# Antibody Fv variants against a bacterial type I site-specific deoxyribonuclease

Target sequence: MKIEWERNLVEKPFCEQLKAMGWEWIEGDPDLPESTERASSREVLLKGRLARSLHKINLRDGKPWLDDPRIARAIRDLEQAAGHRLMEINQAATELLLKGTAADGLPDWDQGRPKSVKFVDFENCRNNDFLVINQFKVELTSGRGHVIPDAVLFVNGIPLVVAEFKSPGIESPLQEAINQLLRYSNSWLRTRDKV

Starting Fv, numbered sequentially along each chain: VH: EVQLQQSGVELVRAGSSVKMSCKASGYSSTILDINWVKQRPGQGLEWIGYNDILFGYTTYNEKFKGKTTLTVDKSSNTAYMQLRSLTSEDSAVYFCARSIIDEEDPYKTYWGQGTTLTVSS VL: DIQMTQIPSSLSASLGDRVSISCRASQDIFSFLNWYQQKPDGTIKLLIYFAANLSSGVPSRFSGSGSGTDYSLTISNLEQEDIATYFCQQFDETTITFGGGTKLEIK

Co-folded model of the target and the binder:
């Protein structure tokens, strides 16, 4: 198999095309998960990027209002809602991506009521962070090894699209990794399309 | 350049109170959180709490609620920490530090130089 | 409160060495963990945030890794300026807690 040819002739030009459209591109290194802003290859959320986006897009009177603990709680809500089941459509993750989660409110704001925290800015898409990573290694939560999707597209550090440039064929480990990544993506795409 | 400038060395008697400051300078009023941290001589770091300069809310470590009061002055971009009923256990260096997430420089946290407090009996 | 256990409490190594410092949380902290450096003069700076992200201006010889309850800071190719005390810090709960620190000395 000419995997180096596929990388040079399809994968990299795809990432260059996205870069020309305004996306950021990080070239992944399967041996170094920290090169893709992760502490381990088991993580699929880019929590640093997600935290920055949450801070930027959640405003009170036009100014960021979320502190670090509220951001951490929101990220944990999303990660826990995604679950660990490979073959299940995750409706809870879909609701979080569409409607957001809740954060503890402020006493001088709406009588201290909890406030909605959004993960994606659907009203002004330029406020979102768009990133493509090729060679994004994913260790399977089943413990059956790992896969390296050709490219993964992130919005605000959330993996929403998996791109694969191979010929047709179903490969069990690859399908498991795609399902892990697409728990967020399937939910997000269906939700955005119906809005 | 962002700086957190803390007030100077304090030598005070047991039973009294002290108020120390942390002034932010070098950029706009987008500082959200100022954390306060205690370090006794030869010891580790202990978080006291934080307050938000822009919106004025405060969160305390439960351990320090009766000991400390954290306040802000938005006009001077200055955070204050008052310690009351001082004992020798309060002798320490006290740091202020900015939150790790900042829209202009999101990967940089700033620490003050520390204020050394010595409580005499 | 989440307790942070940091090992070793002190470490002696030679220039050019690779060292690792361990930090264990009393419960899963989901990579909500920072690493700080305190120089001998008492000044403190952030090295790593969210367990693996290098702070602006920090040399690439520093790296962070881990998951769940177990995290580590690795320093490759030690330099004289790396003489410091290193602290981990969790922010998964509203109450922030720090590890006990690791004092690094160069032989």
């Amino acid at each position: 198999m000419k995997i180096e040819w596929e990388r040079n002739l399809v994968e990299k030009p795809f990432c260059e095309q996205l870069k020309a459209m305004g996306w950021e591109w990080i070239e992944g290194d399967p041996d170094l998960p920290e090169s893709t802003e992760r502490a381990s290859s088991r993580e699929v959320l880019l929590k640093g990027r997600l935290a920055r986006s949450l801070h930027k897009i959640n405003l009170r009177d036009g100014k960021p209002w979320l502190d670090d603990p509220r951001i951490a709680r929101a990220i944990r809500d999303l990660e826990q809602a995604a679950g660990h089941r490979l073959m299940e459509i995750n409706q809870a993750a879909t609701e979080l991506l569409l409607k957001g989660t809740a954060a503890d409110g402020l006493p001088d704001w709406d009588q201290g009521r909890p406030k909605s925290v959004k993960f994606v800015d659907f009203e002004n898409c330029r406020n979102n962070d768009f990133l493509v990573i090729n060679q994004f290694k994913v260790e399977l939560t089943s413990g059956r090894g790992h896969v390296i999707p050709d490219a993964v597209l992130f919005v605000n550090g959330i993996p929403l699209v998996v791109a694969e440039f191979k010929s047709p064929g179903i490969e069990s480990p690859l399908q498991e990794a795609i399902n892990q990544l697409l728990r967020y993506s399937n939910s997000w795409l269906r939700t955005r399309d119906k809005v | 350049e962002v700086q957190l400038q803390q007030s100077g060395v304090e030598l005070v008697r047991a039973g009294s109170s002290v108020k120390m400051s942390c002034k932010a300078s070098g950029y706009s009023s987008t500082i959200l959180d100022i954390n306060w941290v205690k370090q006794r001589p030869g010891q580790g770091l202990e978080w006291i709490g934080y307050n938000d300069i822009l919106f004025g809310y405060t969160t305390y470590n439960e351990k320090f609620k009766g000991k400390t009061t954290l306040t802000v002055d938005k006009s001077s971009n200055t955070a204050y920490m008052q310690l009351r009923s001082l004992t020798s256990e309060d002798s320490a260096v006290y740091f202020c530090a900015r939150s790790i997430i900042d829209e202009e420089d999101p990967y940089k946290t700033y620490w003050g130089q520390g204020t050394t407090l010595t409580v005499s009996s | 409160d989440i307790q942070m256990t940091q090992i070793p409490s002190s470490l002696s190594a030679s220039l050019g060495d690779r060292v690792s410092i361990s930090c264990r949380a009393s419960q899963d902290i989901f990579s909500f963990l920072n690493w700080y450096q305190q120089k001998p003069d008492g000044t403190i700076k952030l090295l790593i945030y969210f367990a693996a992200n290098l702070s602006s201006g920090v040399p690439s010889r520093f790296s962070g890794s881990g998951s769940g309850t177990d995290y580590s800071l690795t320093i490759s190719n030690l330099e004289q300026e790396d003489i410091a005390t290193y602290f981990c810090q969790q922010f998964d709960e509203t109450t922030i807690t720090f590890g006990g620190g690791t004092k690094l000395e160069i032989k």

All structures and outcomes were computed, not measured experimentally.

## Light-chain A to Y at position 52

In the starting design, the initial reference, light-chain A52 in CDR-L2 rested against target R38 and A39. Modelled with the target, the tyrosine variant seemed a far weaker binder and was dropped. It could not be placed reliably, perhaps because the ring had no room beside this target loop.

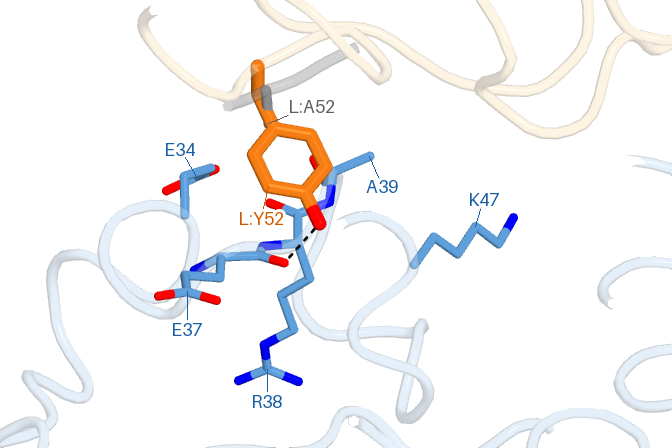
Light-chain A to Y at position 52 near target E37, R38 and A39, with the old side chain gray, the new one orange and target residues blue. The close-ups each come from a single predicted structure, whose polar contacts are dashed; only those that persist from model to model count as bonds in the text.

## Heavy-chain D to N at position 52

Heavy-chain D52 in CDR-H2 had no consistent target contact. With asparagine in place, the Fv was predicted to outbind the reference, and replaced it. N52 made no lasting contact either, although light-chain N53 now met target E37. The contacts did not clearly explain the gain; removing negative charge near target D67 may have helped.

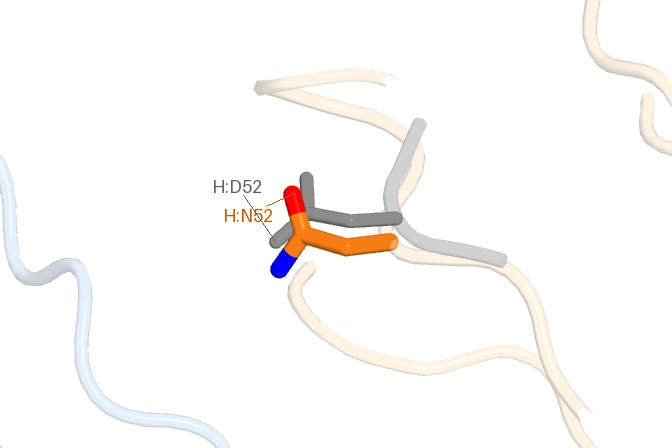
Heavy-chain D to N at position 52, with no target residue close enough to draw.

## Heavy-chain D to R at position 102

Heavy-chain D102 in CDR-H3 only grazed target R52. Modelling the arginine swap suggested much poorer binding, so D102 stayed. No dependable bound arrangement emerged. Reversing the charge beside a target arginine plausibly turned attraction into repulsion.

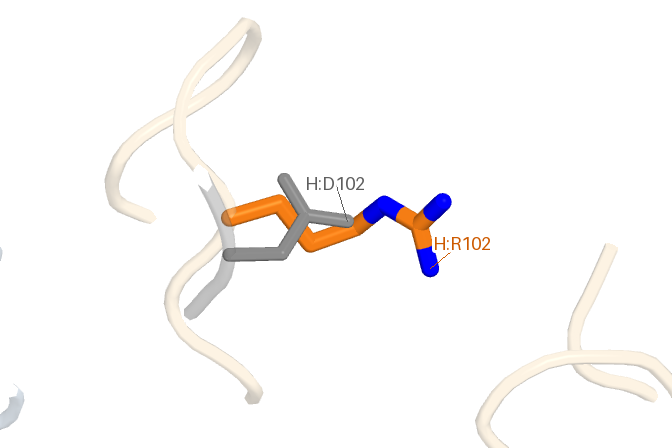
Heavy-chain D to R at position 102, overlaid on the reference's pose.

## Light-chain A to Q at position 52

Glutamine replaced the light-chain alanine lying against target R38 and A39. The variant's predicted hold on the target was far weaker, and alanine remained. Q52 touched target E37 through A39 and hydrogen-bonded to the E37 backbone, but light-chain N53 lost target E37 and heavy-chain Y50 lost target P69. As with tyrosine, extra bulk probably disturbed a close fit.

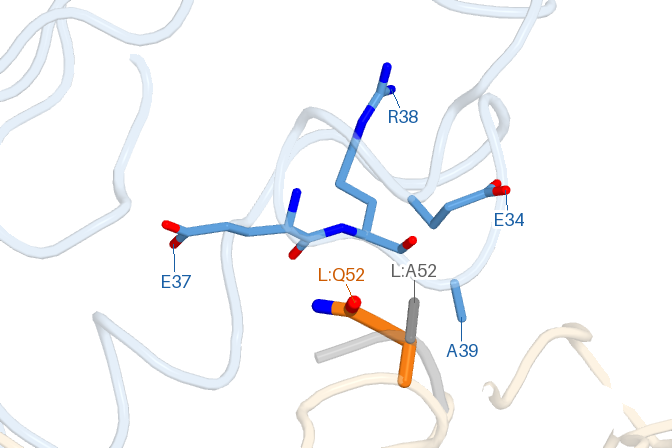
Light-chain A to Q at position 52 near target E34, E37, R38 and A39.

## Heavy-chain Y to E at position 57

Heavy-chain Y57 in CDR-H2 hydrogen-bonded to the target W65 backbone and leaned on D67 and L106. The prediction flagged the glutamate variant as probably tighter, making it the reference. E57 formed a salt bridge with target R70, which apparently outweighed sitting near the like-charged D67. Heavy-chain N52 and S99 also gained hydrogen bonds to target D67 and D68, respectively.

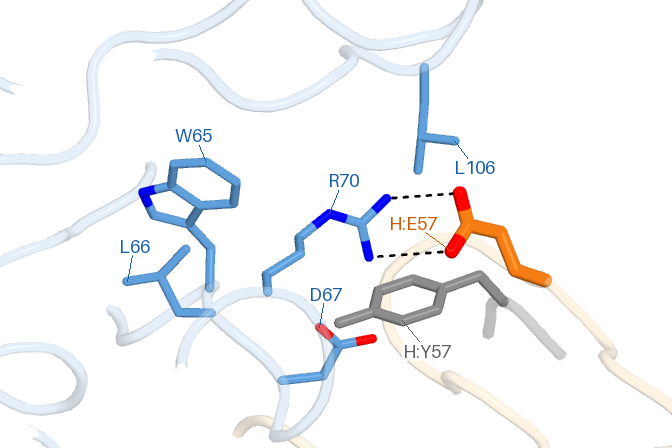
Heavy-chain Y to E at position 57 near target W65, D67, R70 and L106.

## Heavy-chain F to S at position 55 and light-chain F to S at position 30

Heavy-chain F55 contacted target W65, R70 and L106. Light-chain F30 in CDR-L1 lay against target R76, its backbone hydrogen-bonded to K47. The modelled double variant seemed a stronger binder, and both swaps were carried forward.

S55 only brushed target L106 and P107, while S30 kept the backbone bond and added hydrogen bonds to target K47 and E79. Heavy-chain D33 also settled against target D67 and D68. A small hydroxyl may have suited the charged surroundings of position 30, but neither swap was tested alone.

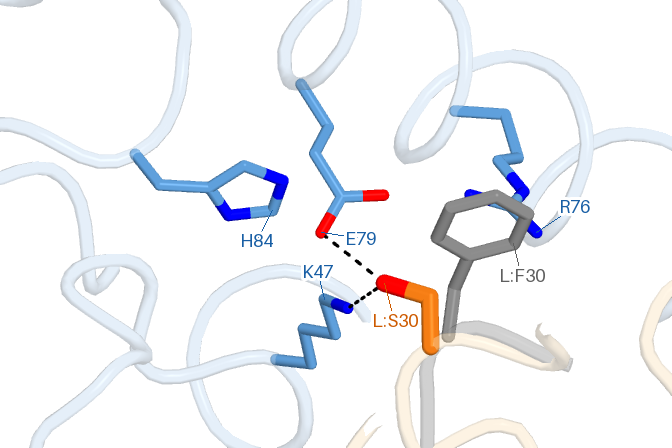
Light-chain F to S at position 30 near target K47, R76 and E79.

## Heavy-chain I to T at position 101

Heavy-chain I101 in CDR-H3 touched target R52 and H55, its backbone hydrogen-bonded to the latter. With threonine in place, predicted binding matched the reference, which kept isoleucine. T101 lost R52 but still touched and hydrogen-bonded to H55, so polar contact possibly offset the reduced packing.

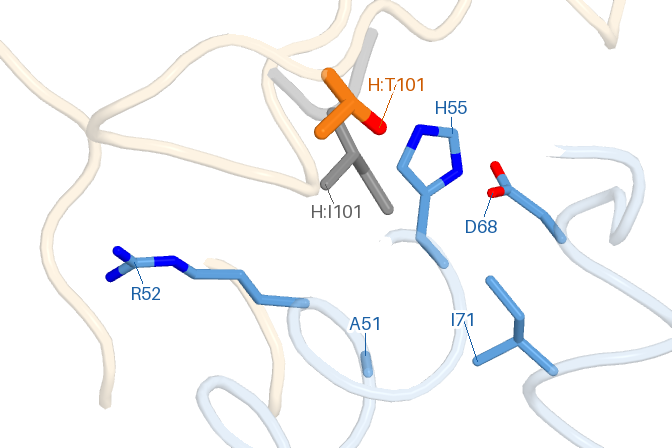
Heavy-chain I to T at position 101 near target R52, H55 and I71.

## Heavy-chain Y to N at position 107 and light-chain F to H at position 50

Heavy-chain Y107 in CDR-H3 hydrogen-bonded to target D68, and light-chain F50 in CDR-L2 covered target K47, G48, A51 and I75. The calculation suggested poorer binding, and neither swap was kept.

N107 lost the D68 bond, H50 lost A51 and I75, and heavy-chain D33 lost contacts with target D67 and D68. The smaller, more polar histidine probably covered the hydrophobic patch less well, although either swap could have been responsible.

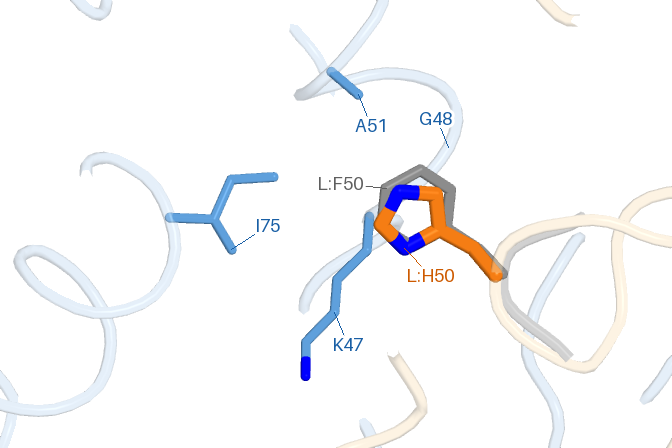
Light-chain F to H at position 50 near target K47, G48, A51 and I75.

## Heavy-chain I to L at position 31

Heavy-chain I31 in CDR-H1 had no persistent target partner. In the leucine variant, the predicted hold was unchanged, so the reference stood. L31 found no partner either, which likely explained the indifference.

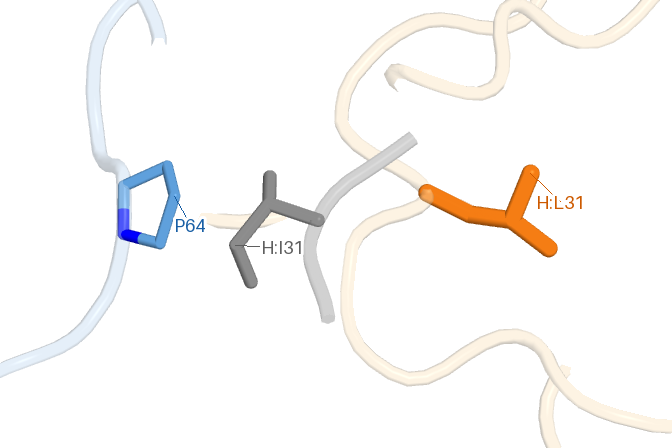
Heavy-chain I to L at position 31 near target P64.

## Heavy-chain N to Y at position 52

Heavy-chain N52 hydrogen-bonded to target D67. Modelling flagged the tyrosine variant as probably indistinguishable from the reference, and N52 stayed. Y52 bonded to the target W65 backbone and lay against D67, R70 and L106, while light-chain Y49 lost target G48. That such different neutral residues fared alike suggested size mattered little here.

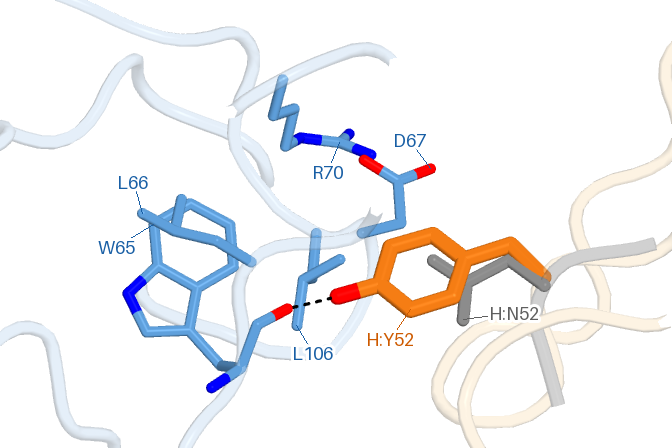
Heavy-chain N to Y at position 52 near target W65, D67, R70 and L106.

## Light-chain F to G at positions 32 and 50

Light-chain F32 in CDR-L1 covered target A72, I75 and R76, while F50 covered target K47, G48, A51 and I75. In the model, this variant seemed a far weaker binder and was discarded. Its placement on the target was uncertain. Removing both rings probably stripped away hydrophobic contact and loosened the loops, though their shares could not be separated.

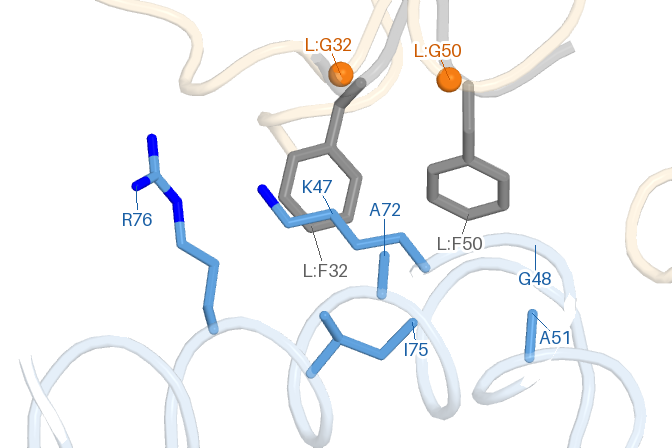
Light-chain F to G at positions 32 and 50, overlaid on the reference's pose near target A51, A72 and I75.

## Heavy-chain D to G at position 33 and light-chain F to Y at position 32

Heavy-chain D33 in CDR-H1 pressed against the like-charged target D67 and D68, hydrogen-bonding to the D68 backbone. Light-chain F32 sat on target A72, I75 and R76. With both swaps, the Fv was predicted to match the reference, and neither was adopted.

G33 had no stable contact. Y32 gave up target I75 but hydrogen-bonded to E79 and the R76 backbone. New bonds and relieved repulsion may have balanced the lost contacts.

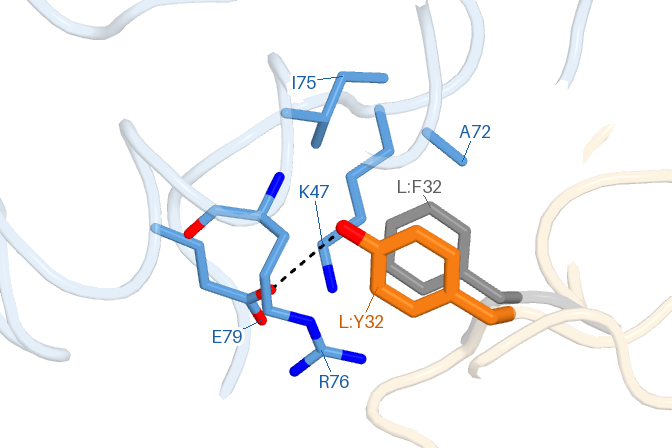
Light-chain F to Y at position 32 near target A72, I75, R76 and E79.

## Light-chain F to L at position 32 and N to T at position 53

Light-chain F32 spanned target A72, I75 and R76, whereas N53 merely skimmed target E37 and G48. Modelling the pair suggested poorer binding, leaving the reference in place. L32 lost I75 and scarcely reached A72 and R76, and T53 remained peripheral. Losing the broad ring was the likelier cause, though it was not isolated.

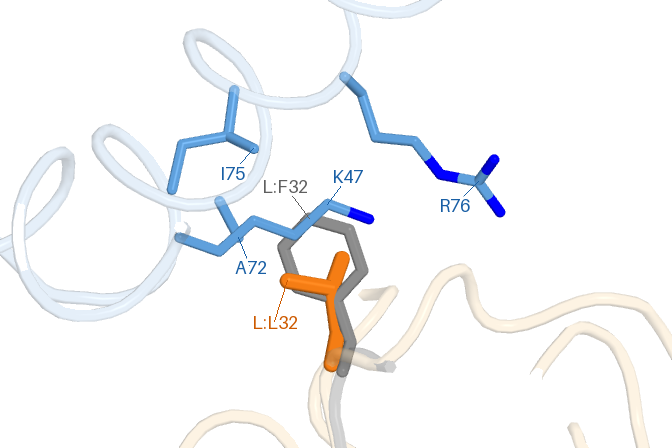
Light-chain F to L at position 32 near target A72, I75 and R76.

## Heavy-chain E to F at position 57 and light-chain F to W at position 50

Heavy-chain E57 paired with target R70, and light-chain F50 lay across target K47, G48, A51 and I75. This variant's computed hold was far weaker, and both swaps were dropped.

F57 traded the salt bridge for contact with target P107. W50 additionally reached target A72, but heavy-chain I101 lost its backbone bond to target H55. The missing charge pair, a shift forced by the larger ring, or both could have contributed.

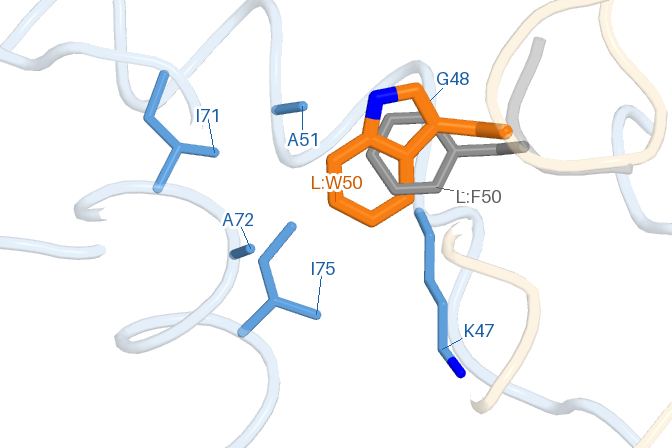
Light-chain F to W at position 50 near target K47, A51, A72 and I75.

## Light-chain T to P at position 94

Light-chain T94 in CDR-L3 made no sustained target contact. The prediction marked proline as probably indistinguishable, so threonine stayed. P94 was equally uninvolved, and the loop apparently tolerated its rigidity.

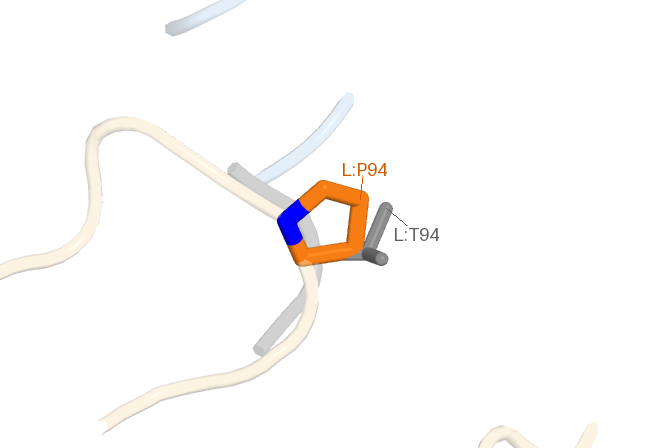
Light-chain T to P at position 94, with no target residue close enough to draw.

## Heavy-chain S to N at position 99

Heavy-chain S99 in CDR-H3 hydrogen-bonded to target D68. The modelled asparagine variant seemed no different as a binder and was not retained. N99 rested against D68 without that bond, suggesting it was replaceable.

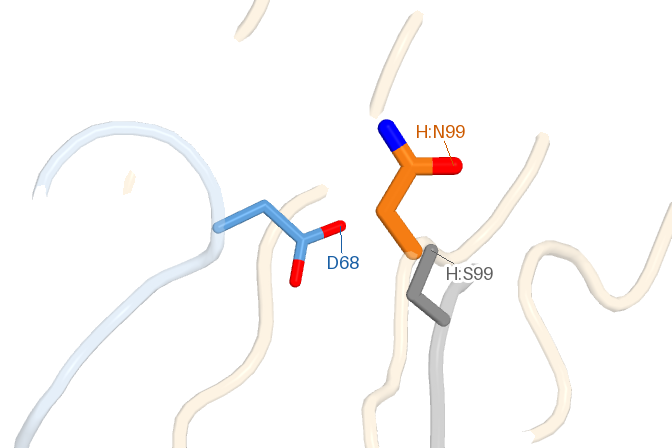
Heavy-chain S to N at position 99 near target D68.

## The retained swaps and what the predictions favored

The best design combined heavy-chain D to N at position 52, F to S at position 55 and Y to E at position 57 with light-chain F to S at position 30. It was predicted to bind far better than the start, with a confidently modelled interface.

Final sequence: VH: EVQLQQSGVELVRAGSSVKMSCKASGYSSTILDINWVKQRPGQGLEWIGYNNILSGETTYNEKFKGKTTLTVDKSSNTAYMQLRSLTSEDSAVYFCARSIIDEEDPYKTYWGQGTTLTVSS VL: DIQMTQIPSSLSASLGDRVSISCRASQDISSFLNWYQQKPDGTIKLLIYFAANLSSGVPSRFSGSGSGTDYSLTISNLEQEDIATYFCQQFDETTITFGGGTKLEIK

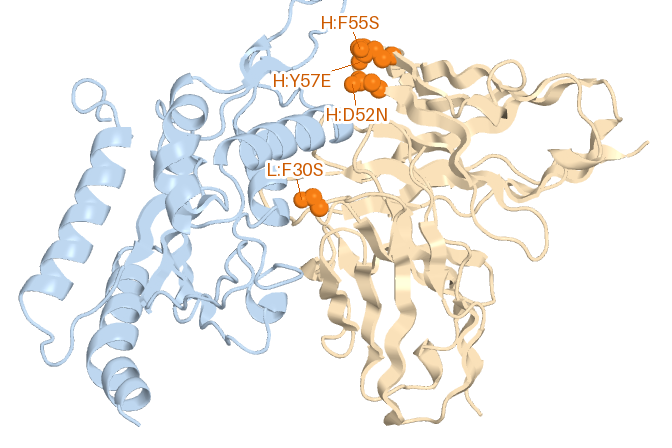
The final complex, with the target pale blue, the binder pale orange and side chains differing from the start as orange spheres.

On the light chain, the predictions favored aromatic rings at positions 32 and 50 over the helical surface around target A51, A72 and I75, and a small residue at 52 against target R38 and A39. Polar contacts bordered that patch: light-chain S30 with target K47 and E79, light-chain S31 with target E43, and light-chain D92 with target R76.

On the heavy chain, they favored an acid at 57 facing target R70 and a neutral hydrogen-bonding residue at 52 near target D67. The best design also had serine at 55 and kept Y107 bonded to target D68. Heavy-chain positions 31, 99 and 101 and light-chain 94 tolerated the swaps tried.

The predictions argued most directly against bulk at light-chain 52 and arginine at heavy-chain 102. On evidence from paired swaps only, they also disfavored losing the ring at light-chain 32, glycine, histidine or tryptophan at light-chain 50, phenylalanine at heavy-chain 57, and asparagine at heavy-chain 107.